User: My target is an ATP-grasp domain-containing protein from Flavobacteriales: MKNIIALSPMYTEDSNNLKKASLNSPYELSRFNAKWNVPEEFRADLIAVYGEDIYAEIVAEQCNLILTKPDNNWLSKISEEFTKRKISYGQLKDFLHEENIFIKCSDFKNFKAGVFNKVTNIKGFDTLDLENTVFTSEVVEWELEVRCFVLNNEIKTYSSYWRNNAFDTNPLSETEEKDLFEFFNNFMKNYSETLPKAIVLDFGIIKEKGWALIEANPAWCSGLYDCDAEKALEVVVQSCIKN

My starting nanobody, numbered sequentially along its chain, is: QVQLVESGGGLVQPGGSLRLSCAASGFGVDLDDFFMMGWFRQAPGQGLEAVAAISRDGGSTYYADSVKGRFTISRDNSKNTLYLQMNSLRAEDTAVYYCAAAGEDEDDPDESTDYWGQGTLVTVSS

Co-folded model of the target and the binder:
Amino acid sequence: MKNIIALSPMYTEDSNNLKKASLNSPYELSRFNAKWNVPEEFRADLIAVYGEDIYAEIVAEQCNLILTKPDNNWLSKISEEFTKRKISYGQLKDFLHEENIFIKCSDFKNFKAGVFNKVTNIKGFDTLDLENTVFTSEVVEWELEVRCFVLNNEIKTYSSYWRNNAFDTNPLSETEEKDLFEFFNNFMKNYSETLPKAIVLDFGIIKEKGWALIEANPAWCSGLYDCDAEKALEVVVQSCIKN
Amino acid sequence: QVQLVESGGGLVQPGGSLRLSCAASGFGVDLDDFFMMGWFRQAPGQGLEAVAAISRDGGSTYYADSVKGRFTISRDNSKNTLYLQMNSLRAEDTAVYYCAAAGEDEDDPDESTDYWGQGTLVTVSS
């Protein structure tokens, strides 16, 4: 009897790579004929999901899954020693007079994150609820960004995704890899208890400031870039808890 | 830029009815671009709850057990609008209701993402 992982009906490269990786695994990955309504006979054996937040929440409700995630305000609790930038958390209305800042939604994606000269320049600003919570940050220049799939305080697989102001998945140098793992280990000594055992952590190099934490994301909705799909699959599975 | 805007919330007595609307807008936006749309709710101090969902063609629906038989989800593609008809309302239905949709990322058609509305408050109180 195989445990089942639900895949979103949206055929993305990442979901297809996970499905290929599963062929020799103990898991069966299924899109249920592009249906998001899980048939009753499969719900007891369905232990994880991969896909968009909406899809994952519907599957979780049907199958009694807990979708593990960082706390909504987790990033704001991280020491500036690791973020190398000031990060604030609050309601959008609290930041209306800020200039030249990075802003992103802390909960629901109501607008596209980015750098804004004025907060009122957010596209669709007039429709936003000013009580929505956001993170803000001083503007920094990222020279390198790396996604890490993490399980039980260990990087299982990683991929760069940004270098020299462009999307880039080329391998890290030996020095870069050593420094990343050193930074990761130091970070986890301080913050592992604040995170689920299975999580995606993004790290990067800020120009003139060094290695820094970018953010945490749930594994069950995270893109793979050039990560090893077999290793990433296990992190995805472990990010969901069957009740 | 996809935008979802809810309307139709308000104060209603137990046993009453409300109809929520969710208008989708943006350059080139069509409800058929989303493989899934739904309604979610969050009561004060509670986690997010999936309430109802509907497929692109309207042929598949999901309802939470707590609302089954009382709520009906529907869509009108000609108006780019999703609806939630709420009947026989109870105090425990009090929450902020969010419209949401899943489809291709606007910036990368090989990726998918979620789009969320701002929410509309429904209060069921005598």

How does it sit?

Advisor: All structures and binding effects here are inferred by computation, not observed. Binder M36, A53, S55 and Y62 gather around target W36, while framework residues cover target I54, I58 and F108. CDR3 runs past the target's acidic E52 and D53. Each candidate makes swaps in the template, meaning the best binder so far.

User: Binder A102 rests against target E52 and I54. I claim A102E binds better. Agree or disagree?

Advisor: Disagree; it is predicted to bind far worse, and no reliable pose emerges. In this template, a longer, acidic side chain probably fits poorly beside target E52.

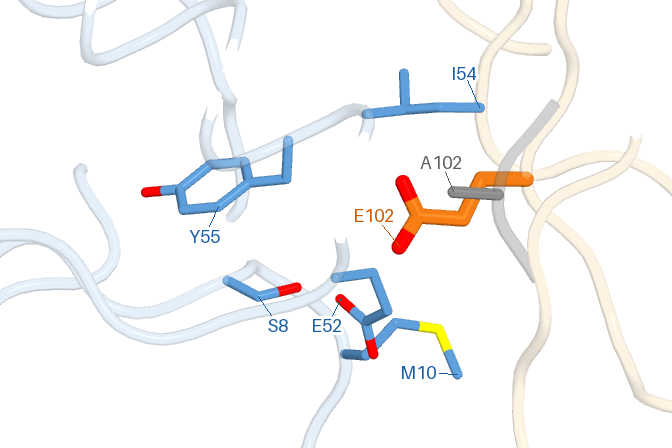
A102E near target E52, I54 and Y55, with the old side chain gray, the new one orange and target residues blue. Dashes in these pictures mark polar contacts in a single prediction; some don't hold up in repeat predictions, and the text doesn't count them.

User: Binder T61 only grazes target W36 and N37. Can I order T61I without losing binding?

Advisor: Yes, predicted binding holds steady. The I61 backbone hydrogen-bonds to target N37, and binder S60 meets target W36, but with no clear benefit the template stays.

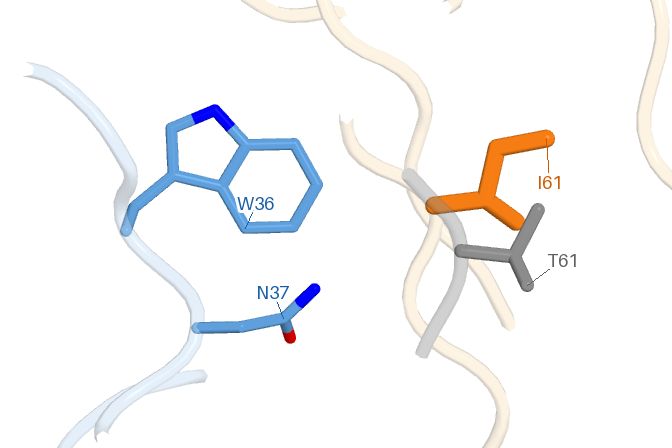
T61I beside target W36 and N37.

User: Binder T113 hydrogen-bonds to target K109. Does T113F improve, impair or maintain binding?

Advisor: It likely impairs it severely, and the predicted placement is uncertain. Phenylalanine lacks threonine's hydroxyl and may be too bulky for this polar spot.

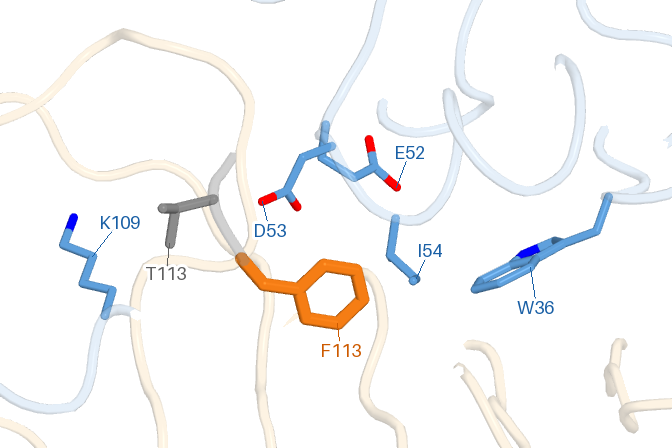
T113F with target E52, D53, I54 and K109.

User: Binder Y62 lies against target W36, I58 and Q62. How do you rate Y62W?

Advisor: Beneficial, by prediction, and it becomes the template. Tryptophan keeps those partners and adds target E61, though binder W116 loses a backbone hydrogen bond to target N110. The broader ring plausibly covers the target helix better.

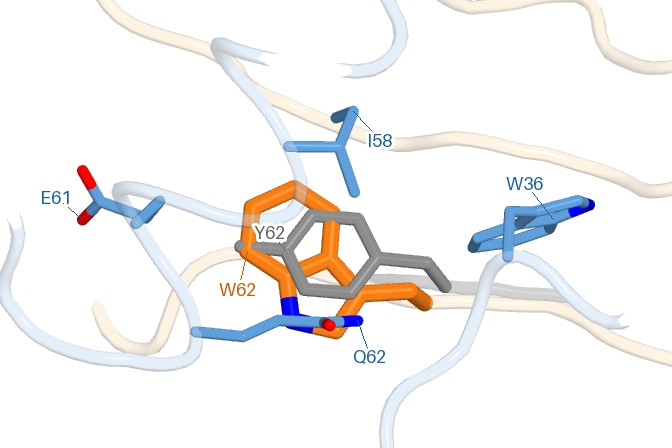
Y62W against target W36, I58, E61 and Q62.

User: Were the binder to carry W62Q, replacing that ring on the helix, how would it fare?

Advisor: Far worse than the template, as modelled. Glutamine retains only target W36, and binder W116 regaining its hydrogen bond does not compensate. This suggests the helix needs a broad aromatic cover.

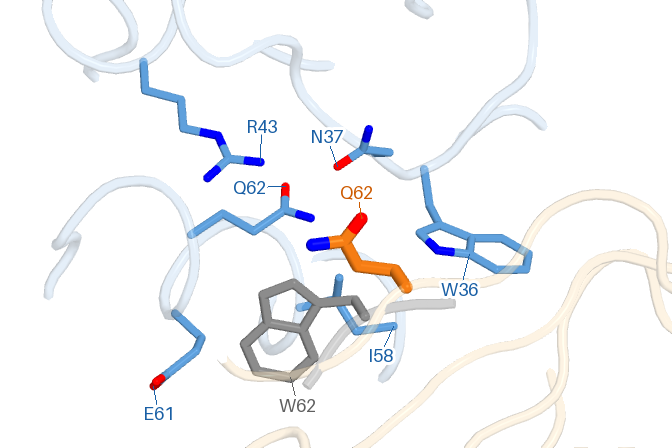
W62Q with target W36, I58, E61 and Q62.

User: With binder W62 retained, A102 still touches target E52 and I54. Good or bad here: A102E?

Advisor: Bad, with a large predicted loss. Glutamate keeps both neighbours and hydrogen-bonds to the backbone of target Y55, but binder F35, S55 and E104 lose contact with target E52, W36 and M10, respectively. Accommodating it seems to disturb the surrounding packing.

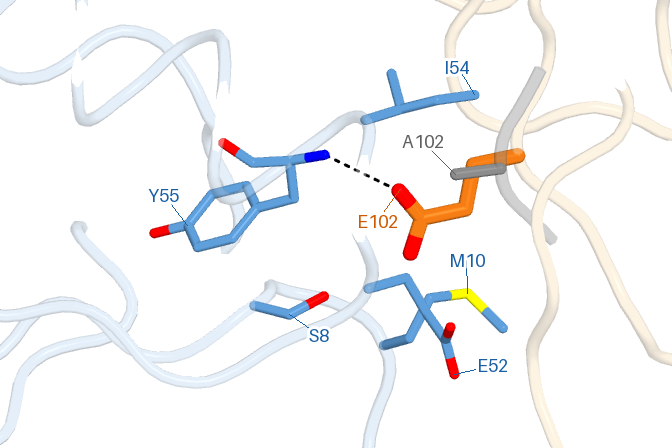
A102E among target M10, E52, I54 and Y55.

User: Binder M36 nestles among target W36, I54, Y55 and I58. I claim M36F beats the template. Agree?

Advisor: Disagree; computed binding is far worse. The ring touches target P9, W36 and Y55 but leaves I54 and I58, and binder F35 loses target E52. A rigid aromatic is probably a poor shape for this hydrophobic patch.

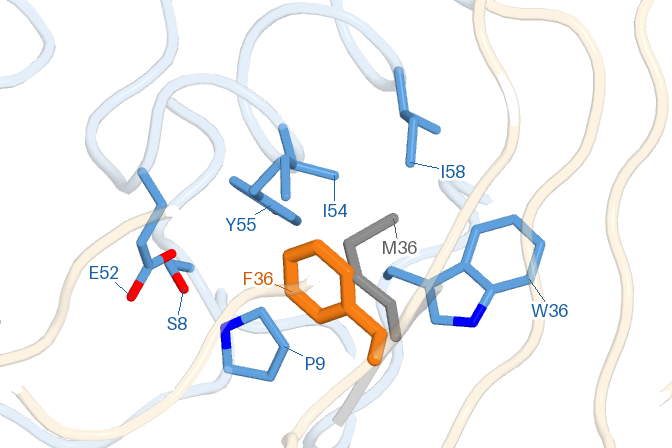
M36F among target P9, W36, I54, Y55 and I58.

User: Binder A101 brushes target I54, binder D110 skims target T12 and E13, and binder E111 sits near the like-charged target D14. Can I safely order A101Y, D110P and E111R together?

Advisor: No, binding is expected to drop sharply. Y101 still only brushes target I54, P110 has no steady partner, and R111 grazes target Y225. Binder M36 and A53 both lose target I58. That may matter, but no single swap can be blamed.

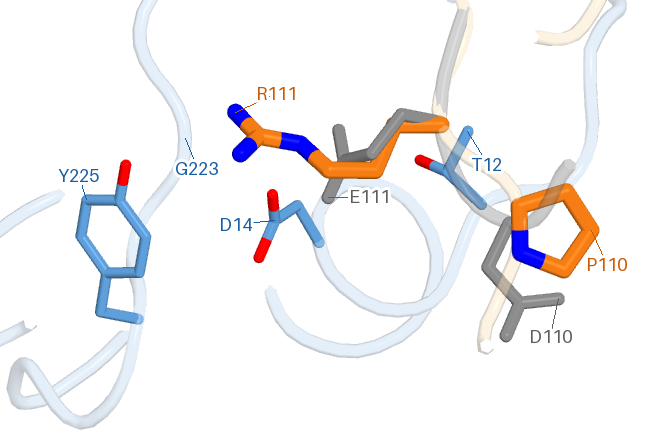
E111R and D110P near target T12, D14 and Y225.

User: Binder A53 contacts target W36 and I58. What is your estimate for A53Y?

Advisor: It is predicted to impair binding greatly. There is no dependable pose to explain why, though tyrosine may simply overfill a space suited to alanine.

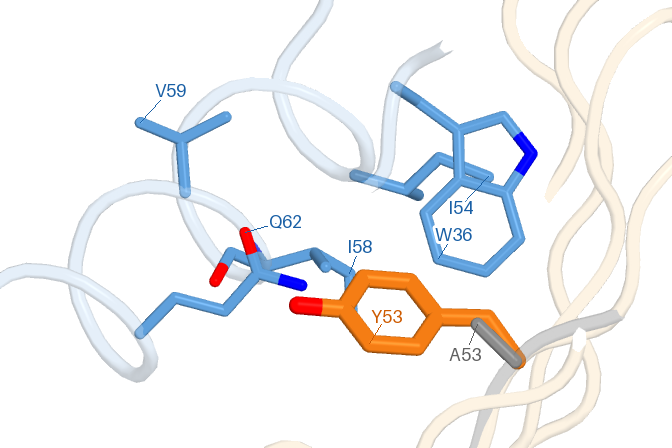
A53Y laid onto the template's pose, near target W36, I54, I58 and Q62.

User: Binder D114 lies against target E52, D53 and I54, hydrogen-bonding to the backbone of the latter two, close to D53's negative charge. Rate D114S.

Advisor: Most likely beneficial: predicted binding improves, and the swap joins the template. Serine hydrogen-bonds to target D53, which binder W116 now also touches and hydrogen-bonds to. Relief of charge repulsion plausibly outweighs the lost backbone bonds.

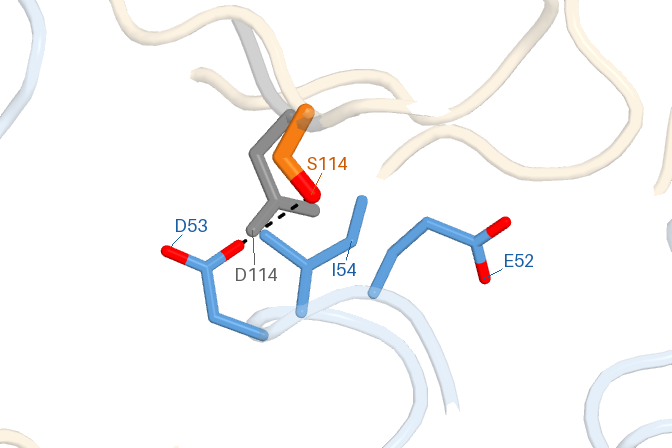
D114S beside target E52, D53 and I54.

User: With that acid gone, how would A102E fare, replacing the alanine beside target E52 and I54?

Advisor: Still far worse than the template, in the prediction. Glutamate hydrogen-bonds to the backbone of target D53, I54 and Y55, but sits near E52's negative charge, and binder S114 and W116 lose their bonds to target D53. Here its new bonds seem to come at too high a price.

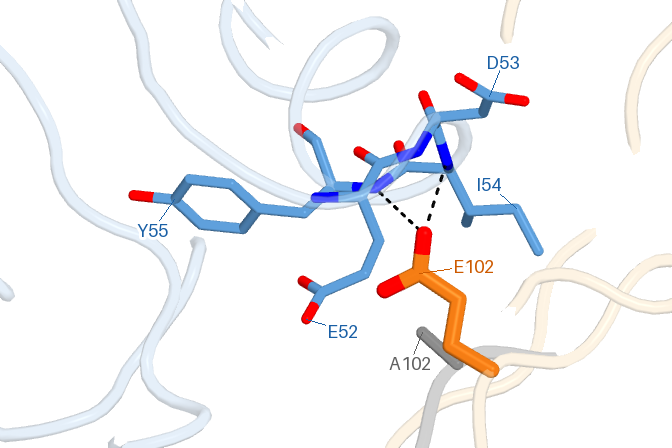
A102E with target E52, D53, I54 and Y55.

User: Binder S55 touches target W36. Good or bad: S55F?

Advisor: Good, as computed, so it is carried forward. Phenylalanine spreads over target P9, A34, K35 and W36, and binder S60 gains hydrogen bonds with target W36. The added nonpolar surface apparently outweighs some lost packing at target I54 and I58.

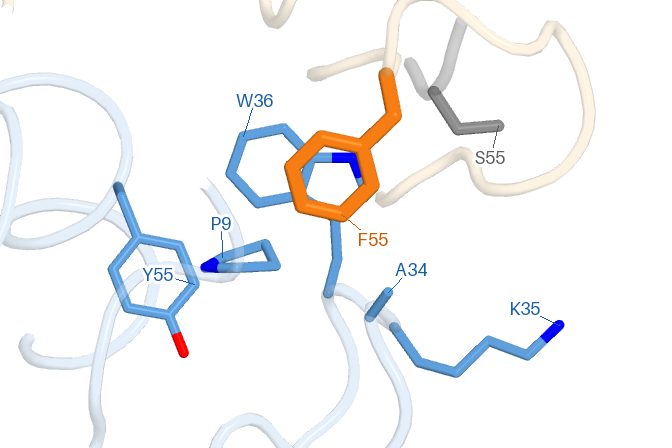
S55F among target P9, A34, K35 and W36.

User: Binder M36 now touches target W36, E52, I54 and Y55, binder A102 touches target E52, and binder D108 grazes target Y225. I claim M36I, A102E and D108N together bind better. Agree?

Advisor: Agree; predicted binding improves, and all three enter the template. The pose shifts. Binder I36 contacts target W36, I54, Y55 and I58, while N108 has no steady partner. Binder E102 meets target E52 and I54 and hydrogen-bonds to the backbone of Y55. The shift may make room for a glutamate that is harmful alone, but no one swap can take the credit.

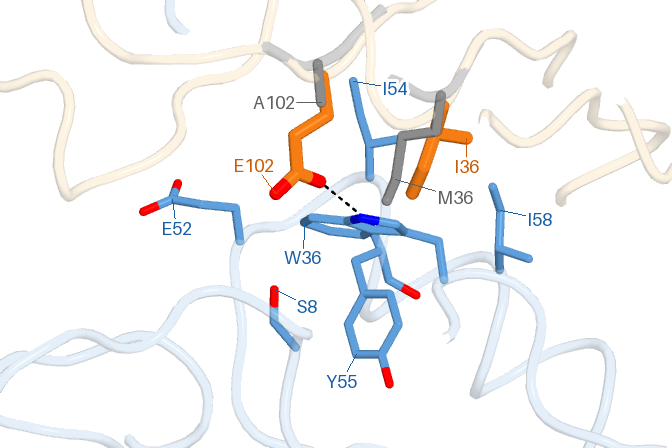
M36I and A102E near target W36, E52, I54, Y55 and I58, with the old binder laid onto the new pose.

User: Binder F55 now rests on target W36, N37 and I58. Can I order F55H without worry?

Advisor: No, modelled binding falls steeply. Histidine keeps only target W36, and a new salt bridge from binder D57 to target K35 does not make up for it. The smaller, more polar ring probably covers this patch less well.

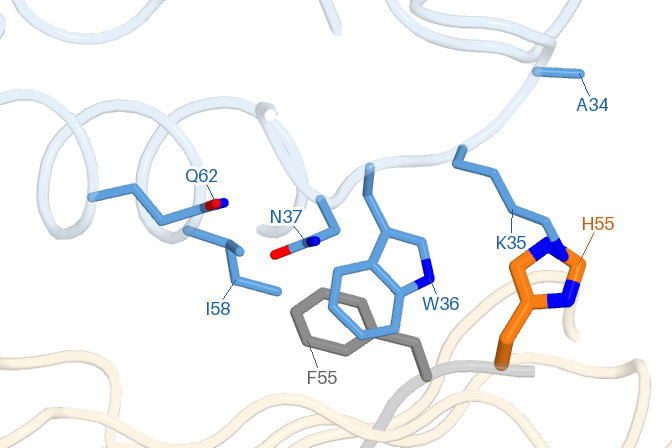
F55H near target K35, W36, N37 and I58.

User: Binder I36 sits against target W36, I54, Y55 and I58. Estimate the effect of I36L.

Advisor: It is expected to maintain binding, so the template keeps isoleucine. Leucine touches only target I54 and Y55, while binder A53 picks up target I58. Either branched aliphatic side chain seems acceptable, despite some contacts lost elsewhere.

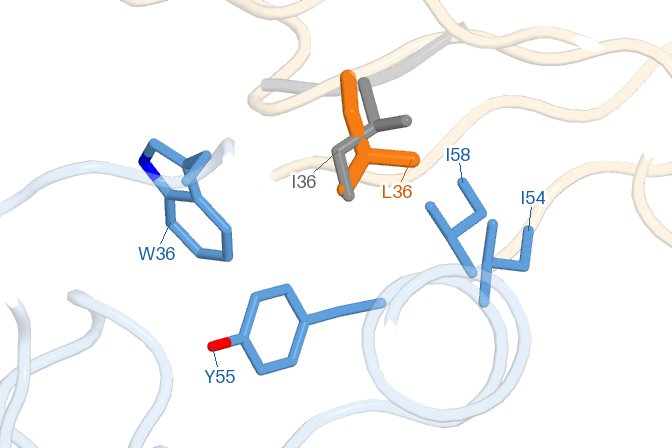
I36L among target W36, I54, Y55 and I58.

User: Binder F35 contacts target M10 and W36, binder F55 covers target W36, N37 and I58, and binder E111 skims target M10 and T12. Rate F35S, F55H and E111M together.

Advisor: Very harmful, by prediction. S35 only grazes target M10, H55 keeps just target W36, and M111 brushes target T12. Lost aromatic packing is a likely cause, but since F55H is damaging alone, the other swaps' effects are unclear.

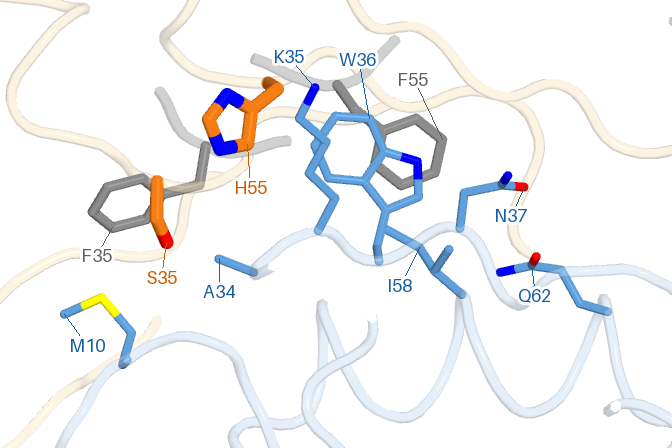
F55H and F35S near target M10, W36, N37 and I58.

User: Which design comes out best?

Advisor: The candidate carrying M36I, S55F, Y62W, A102E, D108N and D114S has a confidently modelled interface and is predicted to bind far better than the start: QVQLVESGGGLVQPGGSLRLSCAASGFGVDLDDFFIMGWFRQAPGQGLEAVAAIFRDGGSTWYADSVKGRFTISRDNSKNTLYLQMNSLRAEDTAVYYCAAEGEDEDNPDESTSYWGQGTLVTVSS

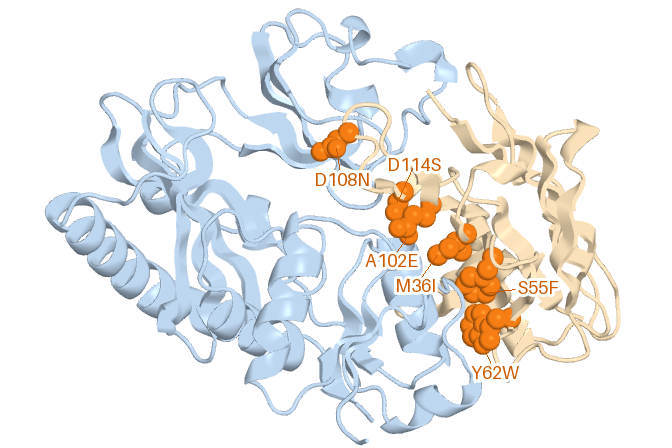
The whole final complex, with the target pale blue, the binder pale orange and side chains that differ from the start as orange spheres.

User: What does this target want from a binder?

Advisor: The predictions favor hydrophobic cover over target W36, I54, Y55 and I58, supplied by phenylalanine at binder position 55, tryptophan at 62, and isoleucine or leucine at 36. Binder framework residues F40, L48, Y98 and W116 extend that cover from the helix to target F108. Beside target D53, they favor a small, neutral hydrogen-bonding residue, serine, at binder position 114.

They disfavor the bulky rings tried at binder positions 36, 53 and 113, and more polar replacements for the rings at 55 and 62. Glutamate at binder position 102 is best avoided as a lone swap: it appears in an improved candidate only alongside M36I and D108N, in a shifted pose.